A tyrosine on a β-strand lay at the heart of the binding site, among small residues, hydrophobic side chains and several arginines. It belonged to the target, a DUF3168 domain-containing protein from Rhodospirillales, whose sequence here may represent a single domain: MSPDASLAVQGAVFALLAADSGLGALIGPRLHDRRPEGAGFPHVVIGEASCLPDDSCTRAGQVHVLTLHAWSRYRGRAEAKRILAAMTAALHRQVPVLGGAHACVQARVTYGAVLDDGDGVTTHGVLRLRVVTEAITPHTT

The starting design was a helical minibinder of 76 residues: SRRMTEEEENIQDYPIDALGDKGPKLLAAIRAGDRDRAVALRRKYLAGGDDPEDAEERERQIRIFLAFYDWYRANH

Predicted structure:
């Protein structure tokens, strides 16, 4: 079992989003961990992630910060706003099961915005997710 | 080390690295301490038309950006 929870976190985030009926109604199956060439619209990509230690006195832990991106070509900004709202509803303050040697303490949305892509056609949503994890077995360093 | 508040976490999680080519331009203005330019650039990059809902959201996004600006200046 890896001491780093990053893969488990990404898998749990993907699973929460893929299972959310509200998000599914907006994007269908177009949820990606890497944007495919010629991706259909709208779609969501689980993008950049970082990880830092967050050890307690009795437990090893990590803080993960993920960026999620939504892209929409609907007229105006409503579709992108709805996608961000659906992702927030699926993720904010959730405690997903990670499995193995890792536990999620909490996932929390820390930022969301809709941006214009500058091409007059594509609207870009950005969402930041903070996930705190800890090892199930106590860390003794 | 002191555990951060949720507000402090939100400020530090500002996605300056995820705004494409606009991020480095905003950061340059922050590093220069040019608050008026930083706000003008952030406002220029925000989406929206003239209706009240878009205007309100733009002002909210400016407040969030300025909290990041102040934090960045204090810590760098």
């Amino acid at each position: 079992m890896s001491p780093d929870a990053s893969l488990a976190v990404q898998g749990a985030v993907f699973a929460l989003l893929a299972a959310d009926s509200g998000l599914g109604a907006l994007i269908g199956p177009r949820l990606h961990d890497r944007r495919p060439e010629g991706a259909g619209f709208p779609h969501v990509v689980i993008g950049e992630a970082s990880c830092l230690p967050d050890d307690s006195c009795t437990r090893a832990g990590q803080v993960h910060v993920l960026t999620l991106h939504a892209w929409s070509r609907y007229r105006g900004r409503a579709e992108a706003k709805r996608i961000l709202a659906a992702m927030t509803a699926a993720l904010h303050r959730q405690v997903p099961v990670l499995g193995g040697a890792h536990a999620c303490v909490q996932a929390r949305v820390t930022y969301g915005a809709v941006l214009d892509d500058g091409d007059g056609v594509t609207t870009h949503g950005v969402l930041r997710l903070r996930v705190v994890t800890e090892a199930i077995t106590p860390h003794t360093t | 080390s002191r555990r951060m508040t949720e507000e402090e976490e939100n400020i530090q999680d500002y996605p300056i690295d995820a705004l494409g080519d606009k991020g480095p331009k905003l950061l340059a203005a922050i590093r220069a301490g040019d608050r008026d330019r930083a706000v003008a650039l952030r406002r220029k990059y925000l989406a929206g038309g003239d209706d009240p809902e878009d205007a309100e959201e733009r002002e909210r996004q400016i407040r969030i950006f300025l909290a990041f600006y102040d934090w960045y200046r204090a810590n760098h």

All structures and outcomes described here were computed predictions, and none was measured experimentally. The binder's first helix presented acidic side chains to target Arg93, Arg108 and Arg130, and the following loop crossed target Val126 and Arg128. That loop and the third and fourth helices converged on the target's tyrosine, Tyr111. Each round applied one edit to the best design so far, termed the baseline, and was judged against it.

The first round made the edit Q61Y in the fourth helix, where binder Gln61 lay against target Tyr111 and hydrogen-bonded to it and to the backbone of target Gly112. The edit was expected to reduce affinity greatly. The new tyrosine kept the backbone bond and rested on target Gly112 and Ala113, but no longer engaged Tyr111. Binder Glu9 also lost its salt bridges, while binder Asn10 gained contact with target Arg130, suggesting that the larger ring disturbed the fit well beyond its own position.

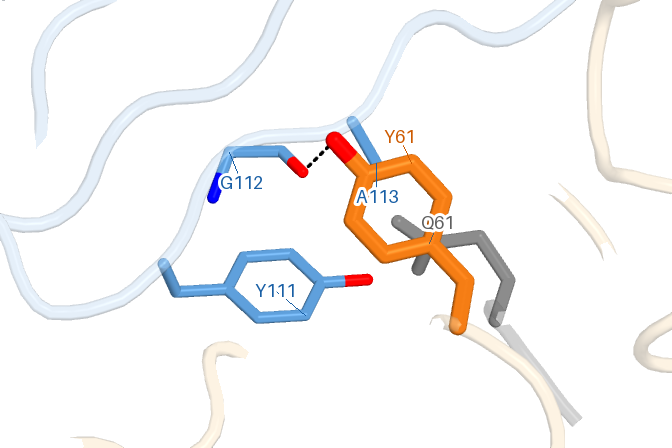
The Q61Y edit, with the old side chain in gray, the new one in orange, and target Tyr111, Gly112 and Ala113 in blue. Here and below, any dashes link polar atoms that lie close in one sampled model; the description keeps to bonds found in a majority of the models.

Round two, D17L, replaced a loop aspartate that formed a salt bridge with target Arg128. A large reduction in affinity was expected. The binder could no longer be placed reliably, so the leucine's contacts were unknown, but the charge pair had probably helped to anchor the loop.

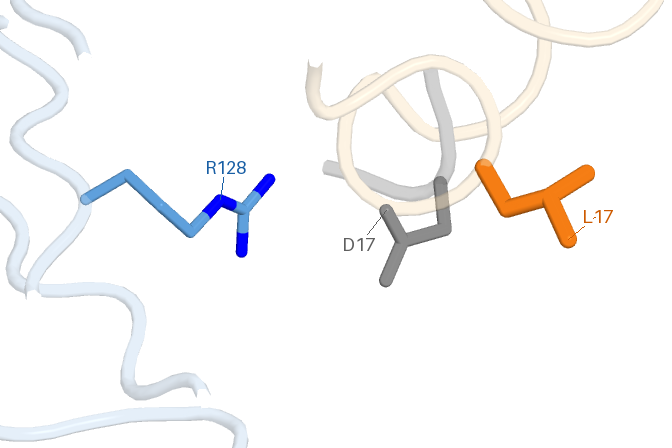
The D17L edit beside target Arg128.

In round three, I64W altered a fourth-helix isoleucine that rested on target Tyr111. This was expected to reduce affinity. Tryptophan reached target Thr110 as well as Tyr111, so broader contact was not enough, perhaps because its bulk fitted poorly beside the target's ring.

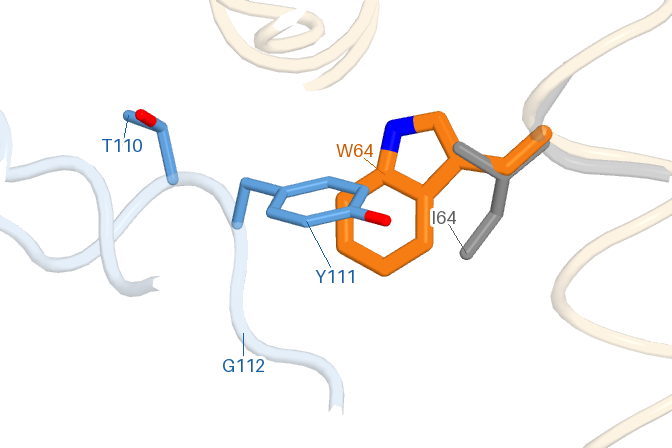
The I64W edit with target Thr110, Tyr111 and Gly112.

Binder Arg60, in the same helix, only grazed target Gly112 before round four introduced R60N. Predicted affinity was essentially unchanged, and the starting design remained the baseline. The asparagine made no lasting contact with the target, consistent with a peripheral position, although binder Asp54 gained a salt bridge to target Arg77.

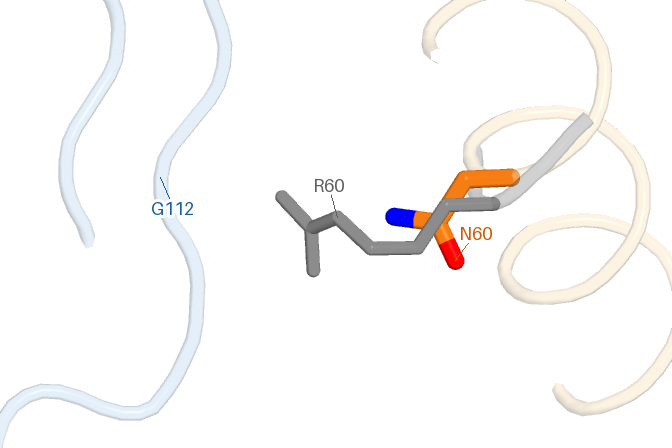
The R60N edit near target Gly112.

Round five, Y14F, removed the hydroxyl from a loop tyrosine that lay against target Tyr111. The edit was expected to enhance affinity and was carried forward. Phenylalanine preserved the contact between the rings, and elsewhere binder Ala47 gained a backbone-to-backbone hydrogen bond with target Val114. The hydroxyl had made no hydrogen bond to the target, so its removal may have spared the cost of partly burying a polar group.

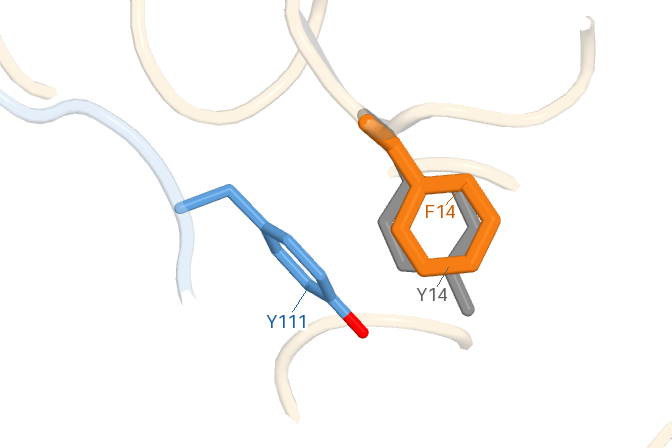
The Y14F edit beside target Tyr111.

With D17R, round six reversed the charge of the binder aspartate paired with target Arg128. It was expected to reduce affinity sharply, and no dependable binding arrangement emerged. Repulsion between the arginines may have contributed, but since neutral leucine had also fared badly, loss of the carboxylate was the simpler explanation.

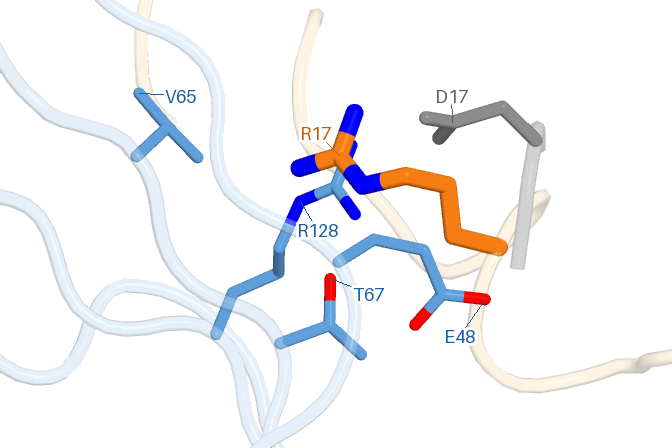
The D17R variant laid onto the earlier design's pose, with target Glu48, Val65, Thr67 and Arg128.

Round seven applied E9Q to the first helix, where binder Glu9 formed salt bridges with target Arg108 and Arg130. Little change in affinity was expected, and the edit was not kept. Glutamine hydrogen-bonded to Arg108 and still lay along Arg130, so a neutral polar group of similar length apparently sufficed.

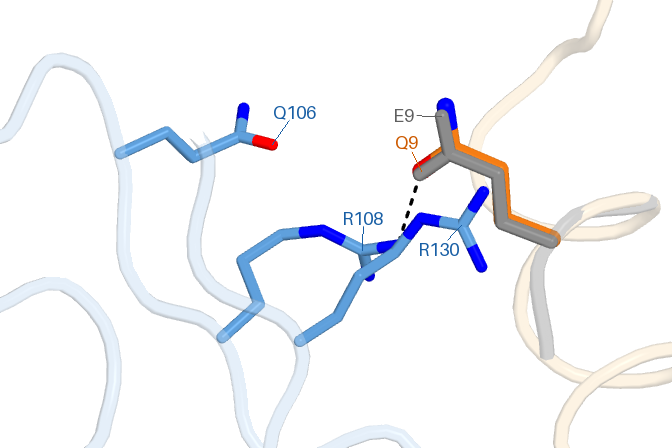
The E9Q edit with target Gln106, Arg108 and Arg130.

The neighbouring binder residue, Asn10, hydrogen-bonded to target Arg108 and touched target Thr110. Its edit in round eight, N10D, left expected affinity about level and was set aside. Aspartate retained the Thr110 contact and turned the hydrogen bond into a salt bridge, whose benefit may have been offset by the greater cost of stripping water from a charged group.

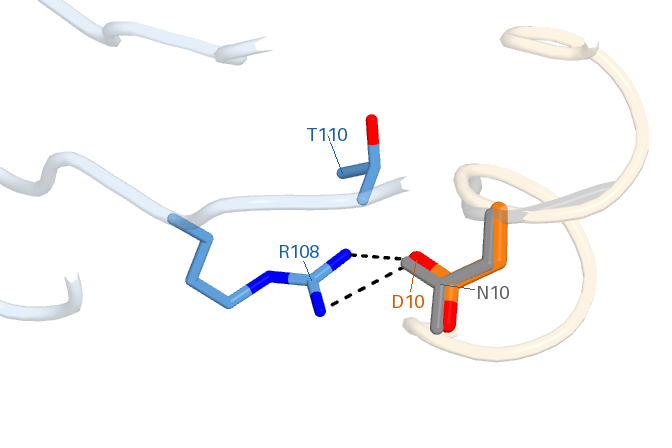
The N10D edit with target Arg108 and Thr110.

Round nine tested P15I at a loop proline nestled among target Tyr111, Val126 and Arg128. Affinity was expected to be much reduced. The variant's placement was too uncertain for contacts to be assigned. Proline restricts the backbone as well as offering a compact nonpolar surface, and isoleucine probably could not maintain the same loop shape.

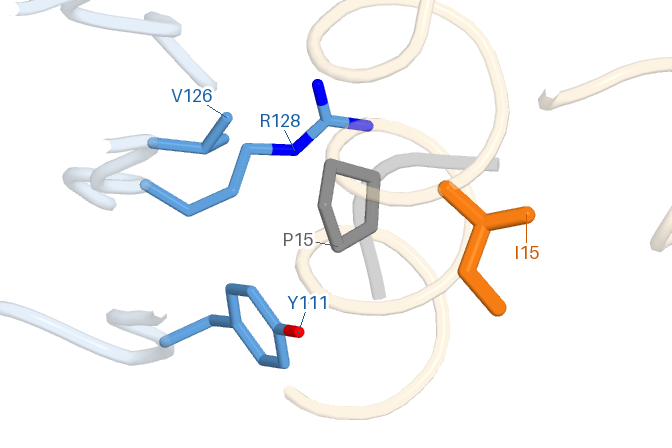
The P15I variant laid onto the earlier design's pose, with target Tyr111, Val126 and Arg128.

In round ten, I64L moved the branch point of the binder side chain resting on target Tyr111. This was expected to reduce affinity substantially. Leucine held no consistent contact with the target, and binder Asp13 ceased to lie closely against target Arg130. In this baseline, side-chain shape seemed to matter beyond hydrophobicity alone.

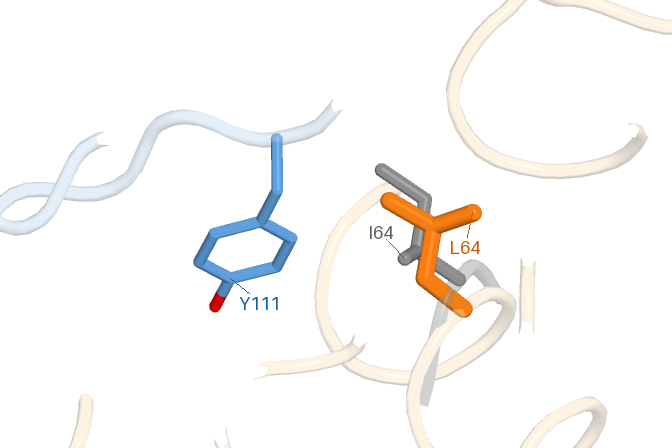
The I64L edit beside target Tyr111.

Round eleven made R42M in the third helix, where binder Arg42 hydrogen-bonded to target Tyr111. An enhancement of affinity was expected, and the edit joined Y14F in the baseline. Methionine itself only brushed target Tyr111 and Leu115. However, binder Leu19 now met target Val126, binder Leu46 met target Leu115, and binder Tyr45 formed a backbone-to-backbone hydrogen bond with target Asp116. Replacing a long, charged side chain plausibly let the surrounding segments settle closer to this arginine-rich surface.

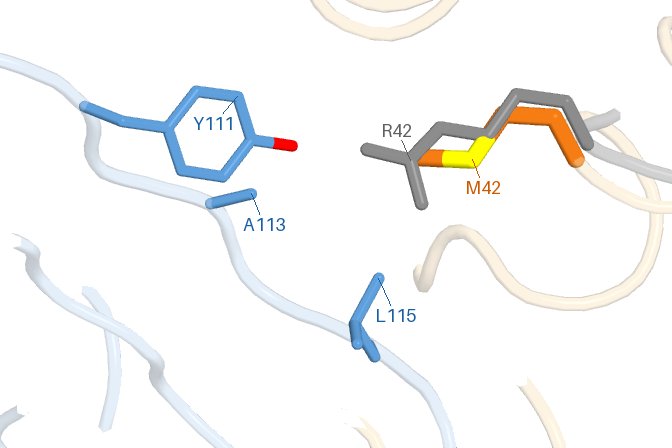
The R42M edit with target Tyr111, Ala113 and Leu115.

Round twelve, G49E, concerned a loop glycine with no persistent target contact. The edit was expected to leave affinity much as it was and was not adopted. Glutamate likewise found no partner. Contacts between binder Leu46 and target Leu115, and between binder Ala47 and target Asp116, lapsed without evident cost.

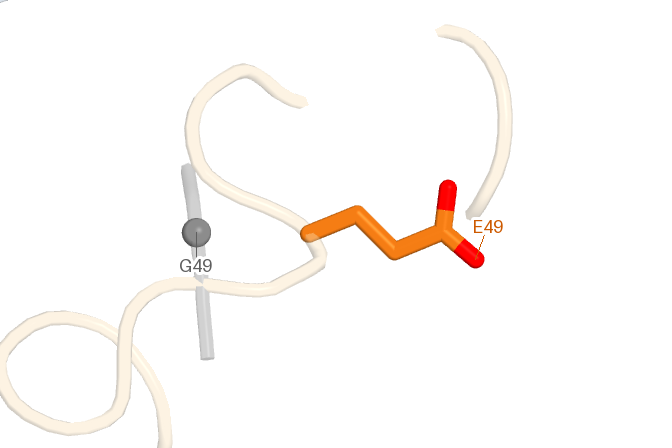
The G49E edit, with the old binder laid onto the new pose and no target residue near enough to draw.

Round thirteen introduced D13Y in the first helix. Binder Asp13 sat against target Val65, Thr110 and Arg130, with a hydrogen bond to Thr110, a salt bridge to Arg130 and a backbone hydrogen bond to target Arg128. The substitution was expected to reduce affinity. Tyrosine kept the packing and the backbone bond, but lost the bond to Thr110 and offered Arg130 a hydrogen bond in place of a charge. Binder Glu9 also parted from Arg130, so the loss of that arginine's acidic partners was a likely cause.

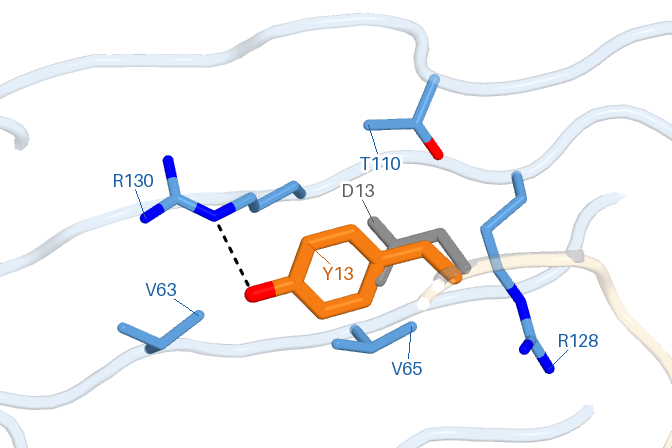
The D13Y edit with target Val65, Thr110, Arg128 and Arg130.

In round fourteen, I64V shortened the binder isoleucine adjoining target Tyr111. No appreciable change in affinity was predicted, and isoleucine stayed. Valine still lay against the ring, although binder Gln61 no longer did. Because valine shares isoleucine's branching at the β-carbon, it may have preserved the useful part of the shape.

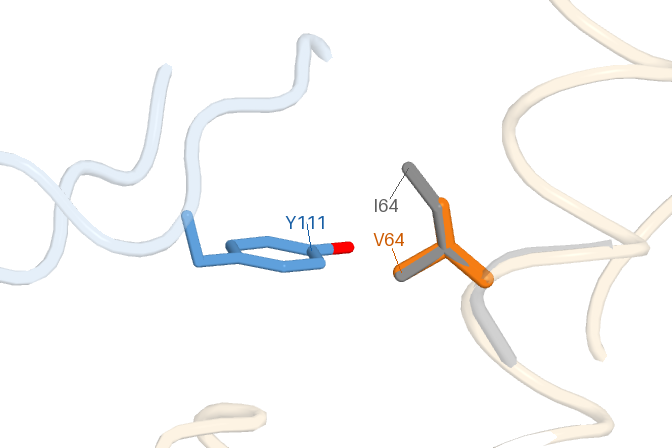
The I64V edit beside target Tyr111.

Round fifteen, D13W, returned to the binder aspartate that engaged target Val65, Thr110, Arg128 and Arg130. The expected reduction in affinity was large. Tryptophan retained only the Val65 contact and the backbone bond to Arg128. Salt bridges from binder Glu9 to target Arg108 and from binder Asp54 to target Arg77 also disappeared, although binder Lys22 reached target Leu115. Both aromatic replacements lacked the charge, and tryptophan's failure to engage Thr110 or Arg130 may explain its heavier penalty.

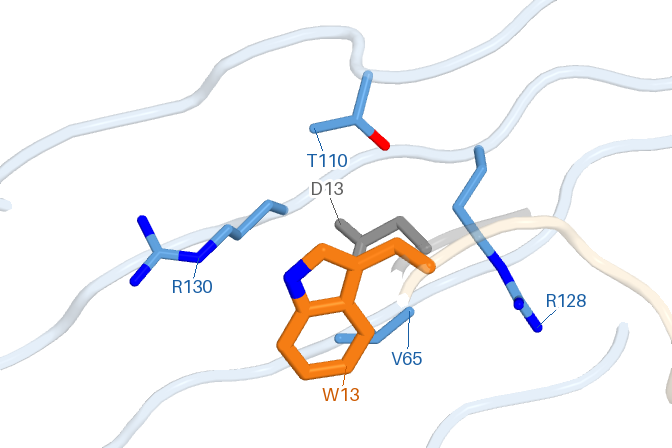
The D13W edit with target Val65, Thr110, Arg128 and Arg130.

Binder Ala18, a loop residue touching target Thr67, was lengthened by A18Q in round sixteen. Expected affinity hardly moved, and the baseline stood. Glutamine kept that contact and added a hydrogen bond to target His69, which perhaps did little more than replace bonds to water.

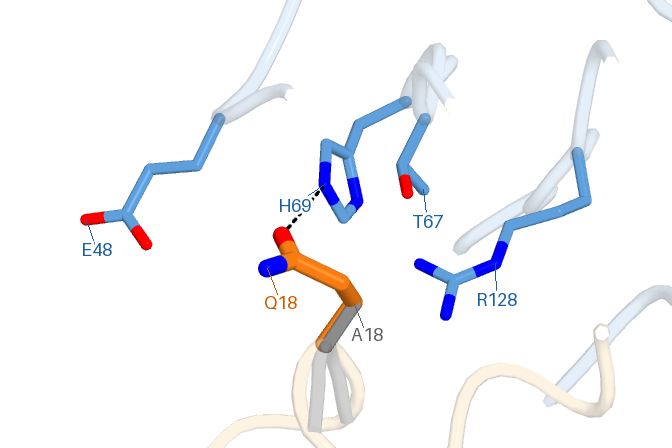
The A18Q edit with target Glu48, Thr67, His69 and Arg128.

Round seventeen made L46M in the loop after the third helix, where the leucine leaned on target Leu115. It was expected neither to enhance nor to reduce affinity and was not retained. Methionine made only glancing contact with target Val114, Leu115 and Asp116, implying that close packing here was dispensable.

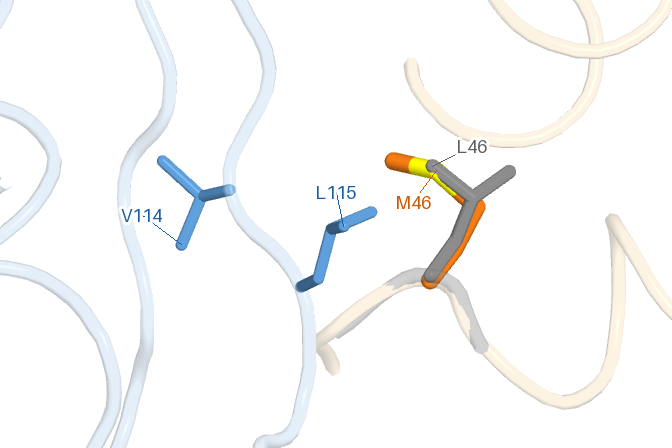
The L46M edit with target Val114 and Leu115.

Round eighteen repeated I64L at the isoleucine contacting target Tyr111, now in a baseline containing binder Met42. This time affinity was expected to stay about the same, and the edit was not taken up. Leucine merely skimmed the ring. Since the baselines of rounds ten and eighteen differed only by R42M, the contacts accompanying that edit may have made the binder less dependent on position 64.

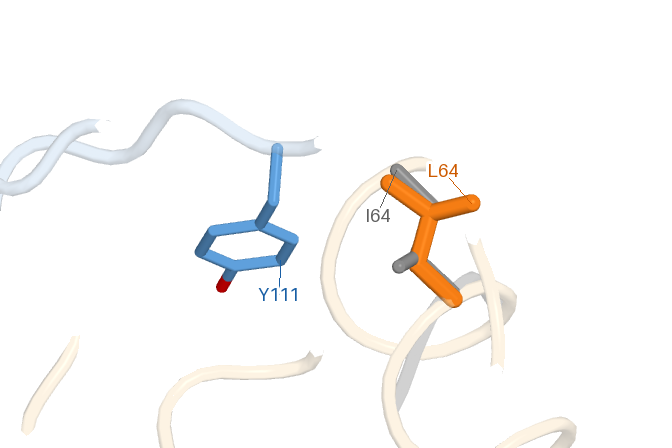
The I64L edit with target Tyr111.

In round nineteen, A47R replaced a loop alanine that fitted against target Arg77, Val114, Leu115 and Asp116 and shared a backbone hydrogen bond with Val114. Predicted affinity was similar, and alanine was retained. The arginine made only faint contact with Arg77 and Asp116. The contacts did not explain why these losses were tolerated.

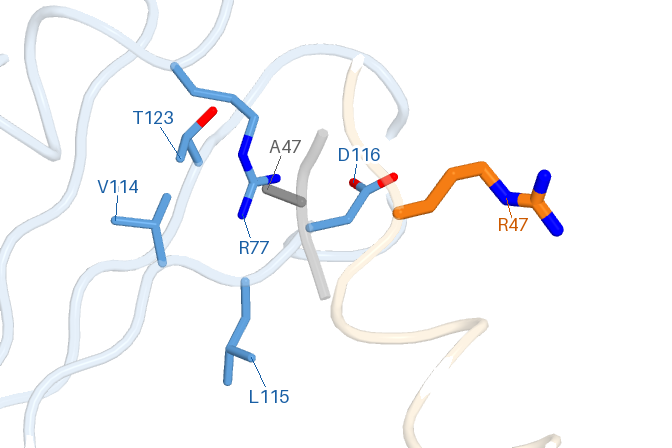
The A47R edit with target Arg77, Val114, Leu115, Asp116 and Thr123.

The best design overall carried Y14F and R42M, which together were expected to enhance affinity greatly over the starting design. Its interface was predicted with confidence, and its sequence was: SRRMTEEEENIQDFPIDALGDKGPKLLAAIRAGDRDRAVALMRKYLAGGDDPEDAEERERQIRIFLAFYDWYRANH

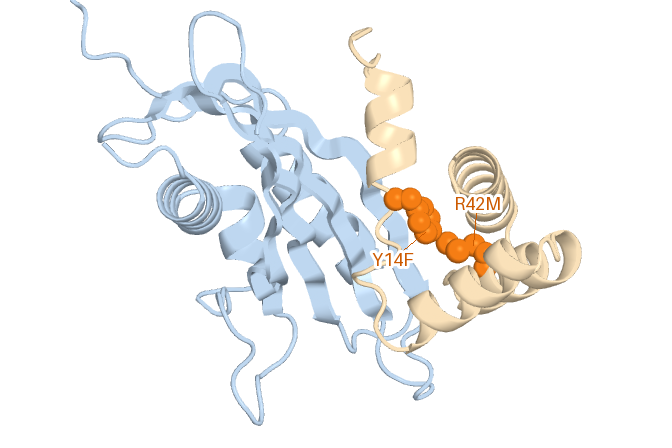
The whole final complex, with the target in pale blue, the binder in pale orange and the side chains changed by Y14F and R42M as orange spheres.

Taken together, the predictions favored a binder that met the target's arginines with well-placed acids and surrounded target Tyr111 with closely fitting, uncharged side chains. The acids that mattered most among those tested were binder Asp13, facing target Thr110 and Arg130, and binder Asp17, facing target Arg128, with binder Pro15 between them. Binder positions 9 and 10 accepted either an acid or its amide, while the salt bridges of binder Glu6 and Asp54 were never tested directly. Around target Tyr111, the preferred binder residues were phenylalanine at 14, methionine rather than arginine at 42, a hydrogen-bonding glutamine at 61 and a β-branched isoleucine or valine at 64. Backbone hydrogen bonds to target Val114 and Asp116 accompanied the gains, although their own contribution was not isolated.

The predictions disfavored large aromatic side chains at binder positions 13, 61 and 64, loss of the negative charge at 17, and isoleucine in place of proline at 15. Leucine at 64 was tolerated only once binder Met42 was present. The substitutions tried at binder positions 18, 46, 47, 49 and 60 made little difference, and an added hydrogen bond or salt bridge did not by itself ensure higher predicted affinity.